The target is a pyridoxamine 5'-phosphate oxidase family protein from Eubacteriales, or possibly one domain of it. The site combines strands, helices and loops, with aromatic side chains, lysines and exposed backbone groups for a binder to engage. A 70-residue minibinder meets it mainly through its second helix.

Target sequence: MYLLLNTSYKDNMELNYNVAMEEIFNQLGSKKIMVLATSFEDRVTARNMSCIMMNQKVYFQTDRNFLKSLQMIENPNVALCVDNIQMEGVAKIIGNADDAPEFCELYKKSFRASYDAYTHLINQIIIEVEPTFITLWKYADGHMPFRDFVDCKQNKAYREMYDISK

Starting binder: MSEKEKKLEAKAKELIAQLAKVGGSVETKHDAAQMLVQVLDLLDAGDPVSKARADSAISTAKQVIKANQN

Co-folded model of the target and the binder:
């Protein structure tokens, strides 16, 4: 039996924002390898990043001279993706390892080989991504897809009422 | 750690060392090496490494090494 979903925004079912956000970050956990997409002037690039989640934001480290860093400096709008979670957010540089001891402790515990290889390098920077919009793909009865949306700018969450007749 | 996981760890370390020896873009070599280092991170944590992740990391590293051999 299919759950009938209506894709009209007027007909979407409202969800509790805090519950929806908690569900997403509980699934992400404290650490996750996610695909990061960055862009500038029609050039889009993407790669896996070792991410730490703190306070419903996503953190990772990189080199300030890499293409992804240059793209985020010019256009801070990014996407992160893993499993059934699609996240849009705004990236900003929050400093380096010396500026972020909590990040470093969590990163060392979570990604020890990455910590040892890269955290001490002179060009290391830490990026914070604040989510702005999140899509979570779900399946009714294991087979019928539908989506939960979380608009972090408006603190609203809603479920797409999928209409398979269209 | 299983024998399969020990072989994967050894292969990742070998390819990381080979990437360090070839020429080419610093960022390209770093991106390839990072995929292998992420495999090492998962193994160290006792987390599962999917076949797709392991294969992609190995294939990418081999492509970068081959492209920059001389």
């Amino acid at each position: 039996m299919y759950l009938l979903l209506n894709t009209s925004y007027k007909d979407n079912m409202e969800l509790n924002y805090n519950v929806a956000m908690e569900e997403i970050f509980n699934q992400l956990g404290s650490k996750k390898i996610m695909v990061l997409a960055t862009s500038f002037e029609d050039r889009v690039t993407a790669r896996n990043m070792s991410c730490i989640m703190m306070n419903q934001k996503v953190y990772f480290q990189t080199d300030r001279n890499f293409l992804k860093s240059l793209q985020m400096i010019e256009n801070p709008n990014v996407a992160l993706c893993v499993d059934n979670i699609q996240m849009e957010g705004v990236a900003k540089i929050i400093g380096n390892a010396d500026d972020a001891p909590e990040f470093c402790e969590l990163y060392k515990k979570s990604f020890r080989a990455s910590y040892d290889a890269y955290t001490h390098l002179i060009n290391q920077i830490i990026i914070e991504v604040e989510p702005t919009f999140i899509t979570l793909w779900k399946y009714a009865d294991g087979h019928m897809p539908f989506r939960d949306f979380v608009d972090c700018k408006q603190n609203k969450a809603y479920r797409e009422m999928y209409d398979i007749s269209k | 750690m299983s024998e399969k996981e020990k072989k994967l760890e050894a292969k990742a370390k070998e390819l990381i060392a080979q990437l360090a020896k070839v020429g080419g873009s610093v960022e390209t070599k770093h991106d390839a090496a990072q995929m292998l280092v992420q495999v090492l991170d998962l193994l160290d944590a006792g987390d599962p490494v999917s076949k797709a992740r392991a294969d992609s990391a190995i294939s990418t590293a081999k492509q970068v090494i081959k492209a920059n051999q001389n």

Every structure and outcome here comes from a prediction model, and none has been tested by experiment. Each round makes one or more replacements in the parent, the best design so far, and compares the variant with it.

Round one replaces the binder's Asp41 with tyrosine, and Asp41Tyr is a much poorer predicted binder. The aspartate sits against the target's Phe111, Ala113 and Ser114, hydrogen bonding to the Ser114 side chain and the backbone from Arg112 to Ser114. A small carboxylate suits such a cluster of donors, and a bulky ring probably cannot stand in for it. The variant has no reliable modelled pose.

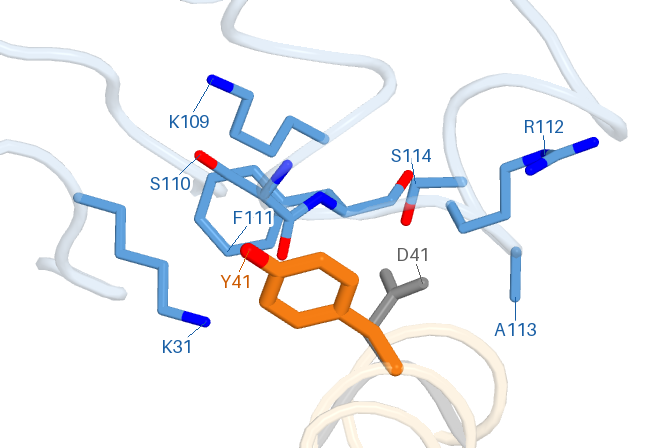
Asp41Tyr laid onto the parent's pose near target residues Phe111 to Ser114, with the old side chain gray, the new one orange and the target blue. Here and below, any dashes link polar atoms that lie close in one sampled model; the text counts only contacts that most of the models share.

Gln38His, in round two, gives a poorer predicted binder. Like the glutamine, the histidine rests on the target's Ile33 and hydrogen bonds to Ser50. It also reaches Asn48, and new polar contacts appear elsewhere, so the contacts do not explain the decline.

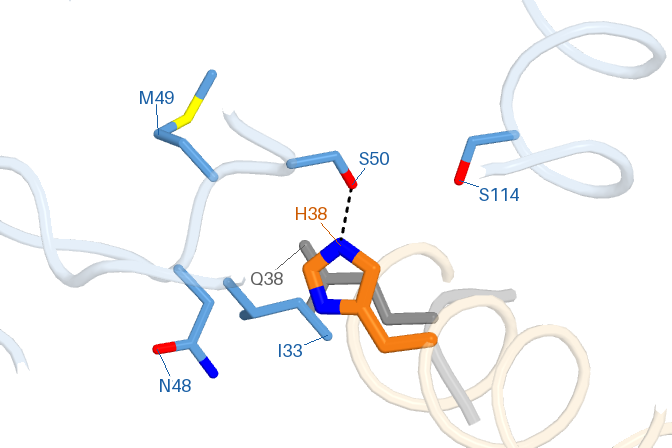
Gln38His with the target's Ile33, Asn48 and Ser50.

Round three combines His30Ser, Asp31Gln and Asp47Asn, and the result is a far poorer predicted binder. In the parent, His30 lies against the target's Phe66 and Tyr118, while Asp31 and Asp47 form salt bridges with the target's Lys68 and Lys31, respectively. The variant gives up the ring and both charges and cannot be placed with confidence. Which loss matters most is unclear.

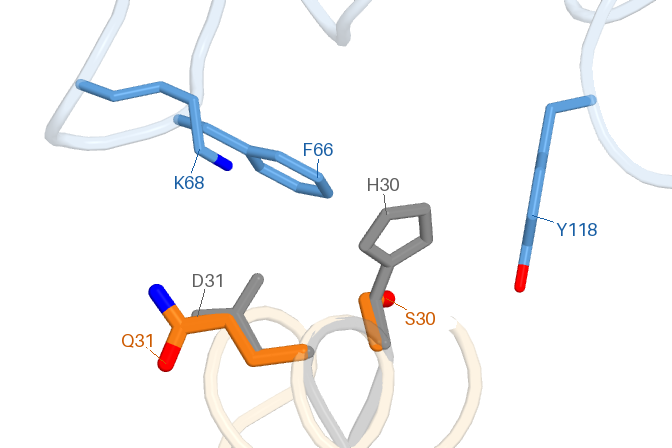
His30Ser and Asp31Gln laid onto the parent's pose beside the target's Phe66, Lys68 and Tyr118.

With Ala33Ser, round four produces a better predicted binder, which becomes the parent. This second-helix position only grazes the target's Tyr118, before and after. Serine adds a hydroxyl with little bulk, but no new contact accounts for the gain.

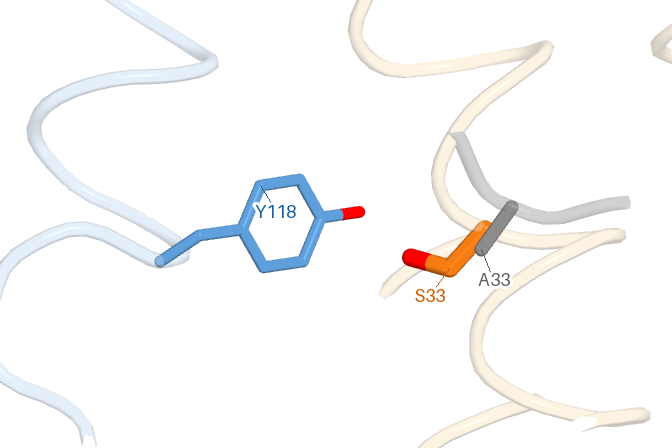
Ala33Ser next to the target's Tyr118.

Round five tries Glu27Asp, a poorer predicted binder. The glutamate lies along the target's Phe66 and hydrogen bonds to the backbone of Leu67. Aspartate loses that bond and hardly reaches Phe66, although the binder's Gln38 gains a bond to the target's Asn48 backbone. The charge is unchanged, so length is probably what counts.

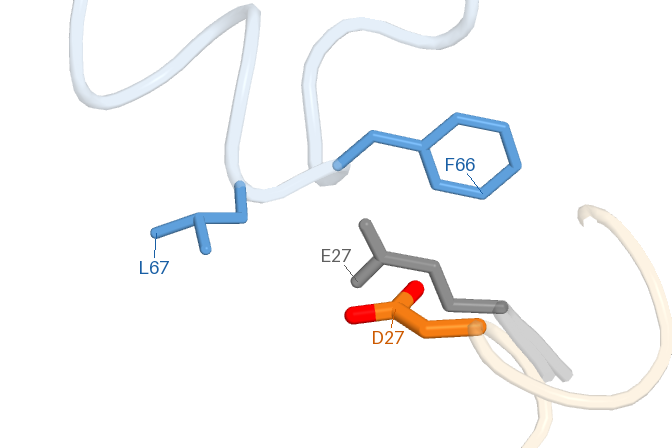
Glu27Asp with the target's Phe66 and Leu67.

Val26Pro, Glu27Asp and His30Met together make a much poorer predicted binder in round six. Methionine keeps the packing against the target's Phe66 and Tyr118, but Asp27 again misses the Leu67 backbone, and proline loses valine's faint touch on Phe66. Proline can also disturb a helix, though its share of the decline cannot be separated out.

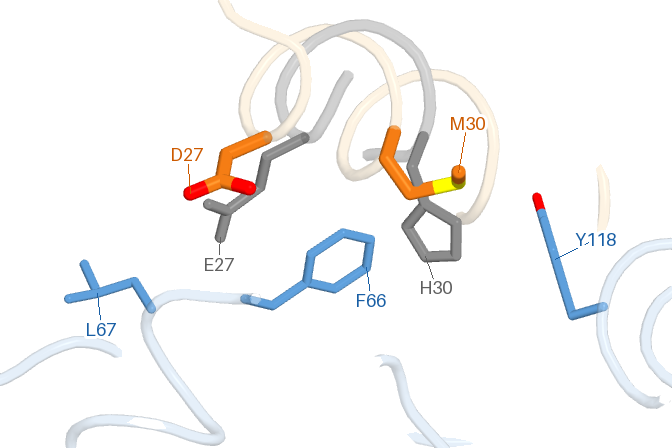
His30Met and Glu27Asp near the target's Phe66, Leu67 and Tyr118.

Round seven brings Met35Arg, Asp44Tyr and Ala45Ser, and this better predicted binder takes over as the parent. Where Asp44 only brushed the target's Arg112, tyrosine packs against Ala113. Ser45 turns a marginal contact with the target's Lys31 into a hydrogen bond, while position 35 has no lasting target contact either way. Both new contacts could plausibly help, but no replacement is tested alone.

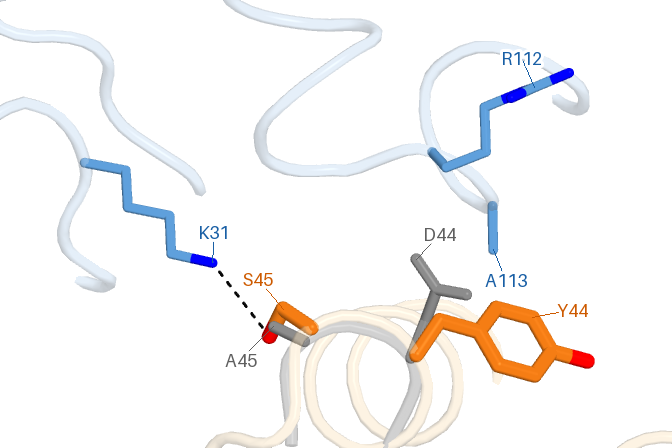
Ala45Ser and Asp44Tyr with the target's Lys31, Arg112 and Ala113.

In round eight, His30Phe, Tyr44Asn and Asp47Glu yield a poorer predicted binder. Phe30 still meets the target's Phe66 and Tyr118, and Glu47 keeps the salt bridge to Lys31. The smaller Asn44 scarcely reaches Ala113, however, and the binder loses both Ser45's bond to Lys31 and Asp41's packing on Ser114. This end of the helix may be less well seated.

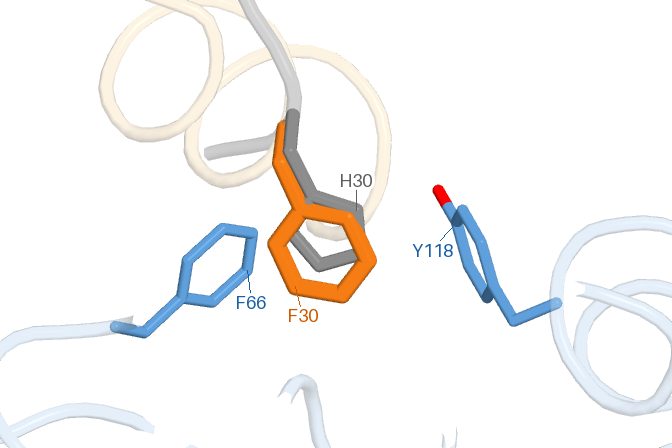
His30Phe beside the target's Phe66 and Tyr118.

Gln34Tyr makes a better predicted binder in round nine and is carried forward. The glutamine packs against the target's Tyr118 and hydrogen bonds to it through the binder's backbone. Tyrosine keeps both interactions, adds packing on Met49 and hydrogen bonds to the backbone of Ser50. A long ring with a polar tip seems well suited to spanning the space from the target's helix to its strand.

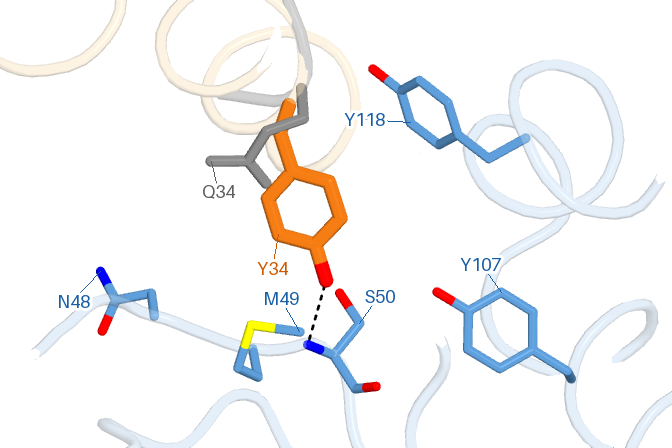
Gln34Tyr among the target's Met49, Ser50 and Tyr118.

Round ten's Val37Ile is neither a better nor a poorer predicted binder, so valine stays. Both side chains, midway along the second helix, cover the target's Ala113, Ser114 and Tyr118. The extra carbon finds no new partner.

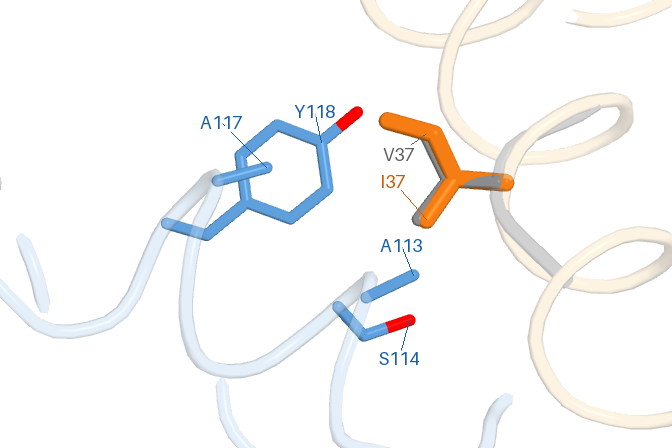
Val37Ile against the target's Ala113, Ser114 and Tyr118.

A far poorer predicted binder comes from Gln38Phe in round eleven. The ring still contacts the target's Ile33 but cannot hydrogen bond to Ser50. The binder's Ser33 and Tyr34 pick up hydrogen bonds, yet Tyr34 leaves the target's Met49, Leu42 leaves Ile33 and Ser45 loses Lys31. These shifts suggest that a rigid ring fits badly against the strands.

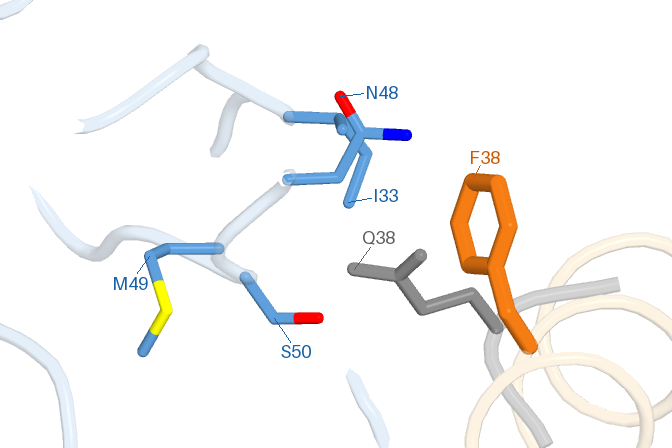
Gln38Phe with the target's Ile33, Met49 and Ser50.

Round twelve tests Gln38Trp, also a much poorer predicted binder. Tryptophan lies on the target's Ile33 and Asn48 without bonding to Ser50. Tyr34 and Ser45 change as they do with phenylalanine, and the binder's Arg53 comes away from Ile33. Since even histidine, which keeps the Ser50 bond, falls short, glutamine's slim, flexible shape probably matters along with its polarity.

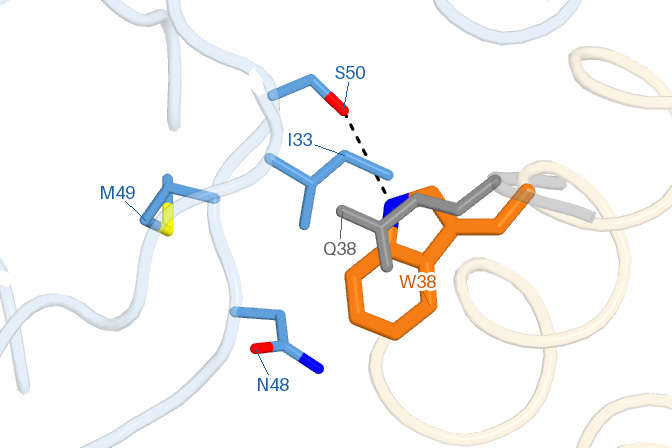
Gln38Trp beside the target's Ile33, Asn48 and Ser50.

Asp41Phe, in round thirteen, is a far poorer predicted binder and has no dependable pose. Phenylalanine cannot supply aspartate's hydrogen bonds to the target's Arg112, Ala113 and Ser114. Together with the tyrosine result, this points to a compact acceptor as an anchor for the interface.

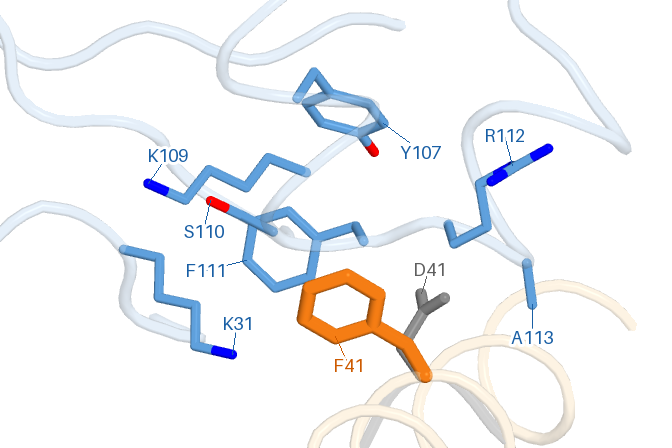
Asp41Phe laid onto the parent's pose near the target's Phe111, Arg112 and Ala113.

Round fourteen introduces Val37Trp, about as good a predicted binder as the parent, and it is not kept. Tryptophan retains valine's contacts, reaches the target's Ala117 and hydrogen bonds to Tyr118. Meanwhile the binder's Asp41 loses its bond to the Arg112 backbone, so gains and losses may cancel.

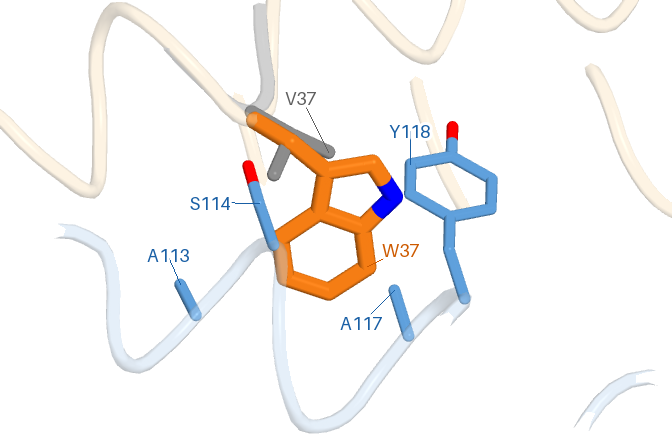
Val37Trp with the target's Ala113, Ser114, Ala117 and Tyr118.

With His30Ile, round fifteen gives a much poorer predicted binder. Isoleucine contacts the target's Phe66 and Tyr118 just as histidine does. Nearby, the binder's Ser33 and Tyr34 gain hydrogen bonds, while Tyr34 slips off the target's Met49. Histidine's flat, polar ring may suit these aromatic neighbours particularly well, but the contacts alone do not explain so large a drop.

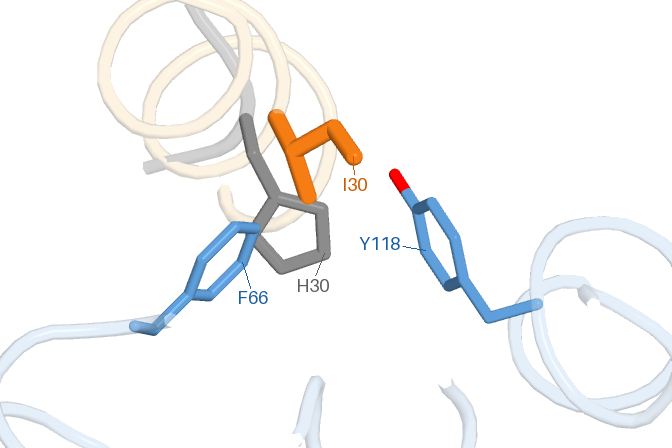
His30Ile near the target's Phe66 and Tyr118.

Leu40Thr, in round sixteen, is a comparable predicted binder, and the parent stands. Leucine only skims the target's Ala113, whereas threonine packs against it. Closer contact at this spot apparently adds little.

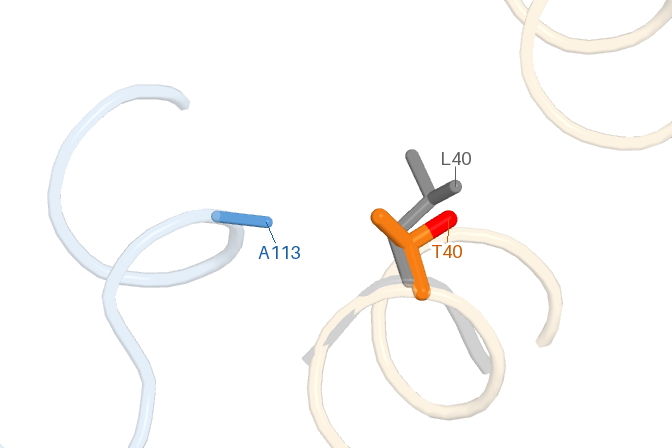
Leu40Thr next to the target's Ala113.

Round seventeen joins Val26Asn, Leu40Tyr and Asp47Ser in a far poorer predicted binder. Asn26 grazes the target's Asp63 and Phe66, and Gln38 gains contacts with Asn48. Tyr40 now packs against Ala113, but Tyr44 no longer does. The target's Lys31 loses both its salt bridge from the binder's loop and its bond from Ser45, a likely cost, though the replacements cannot be judged separately.

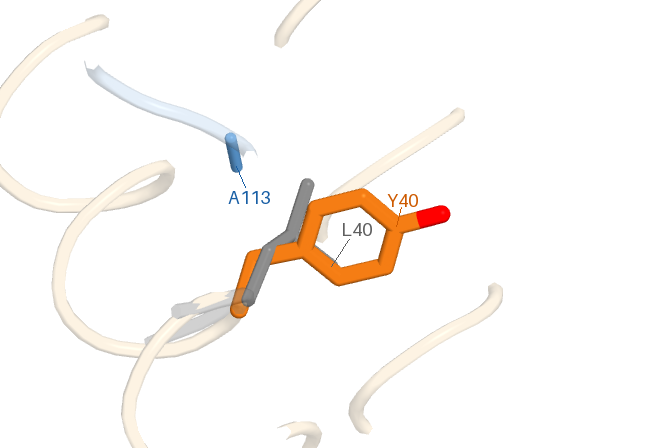
Leu40Tyr beside the target's Ala113.

Leu40Phe, Tyr44Arg and Asp47Glu make a much poorer predicted binder in round eighteen. Phe40 settles against the target's Ala113, while Arg44 hardly meets it and brings positive charge near Arg112. Glu47 preserves the salt bridge to Lys31, but Ser45's bond disappears. As in round eight, the decline accompanies both losing Tyr44 and lengthening Asp47, so either could contribute.

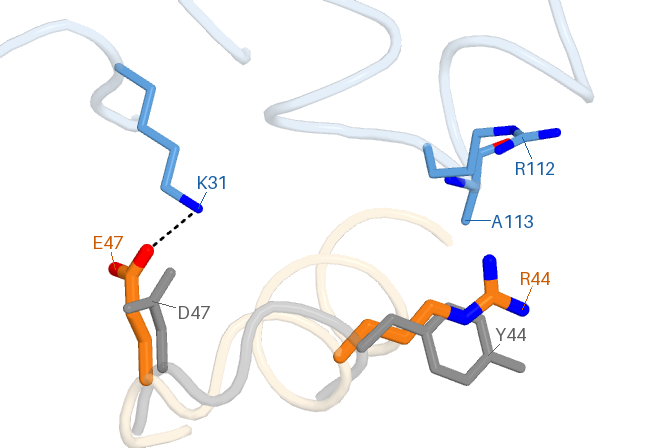
Asp47Glu and Tyr44Arg with the target's Lys31, Arg112 and Ala113.

The best design overall is the one from round nine, carrying Ala33Ser, Gln34Tyr, Met35Arg, Asp44Tyr and Ala45Ser. It is a far better predicted binder than the starting design, and its interface is modelled with confidence.

Final binder: MSEKEKKLEAKAKELIAQLAKVGGSVETKHDASYRLVQVLDLLYSGDPVSKARADSAISTAKQVIKANQN

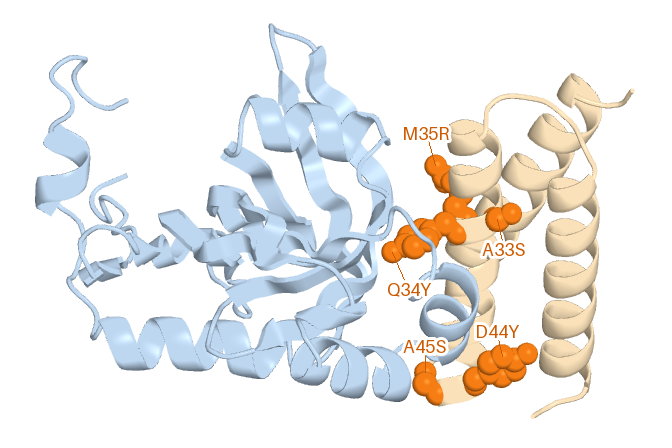
The final complex, with the target pale blue, the binder pale orange and side chains that differ from the start as orange spheres.

For this target, the predictions favor a helix anchored by a small carboxylate, Asp41, against the target's backbone from Arg112 to Ser114. On the strand side, they favor a flexible amide, Gln38, at the target's Ile33 and Ser50, and a tyrosine at binder position 34 linking Met49 and Ser50 with Tyr118. Near the target's Phe66, the binder does best with His30 and with Glu27, which is long enough to reach the Leu67 backbone. Serine at binder position 33 is preferred to alanine, for reasons that remain unclear.

With less certainty, because they were only changed in groups, the predictions favor Tyr44 over the target's Ala113, and Ser45 and Asp47 beside its Lys31. Binder position 37 accepts larger hydrophobic side chains and position 40 accepts threonine, without benefit in either case. The replacements to avoid are aromatic rings at binder positions 38 and 41, isoleucine at 30 and a shorter acid at 27, even when the variant appears to keep or add contacts.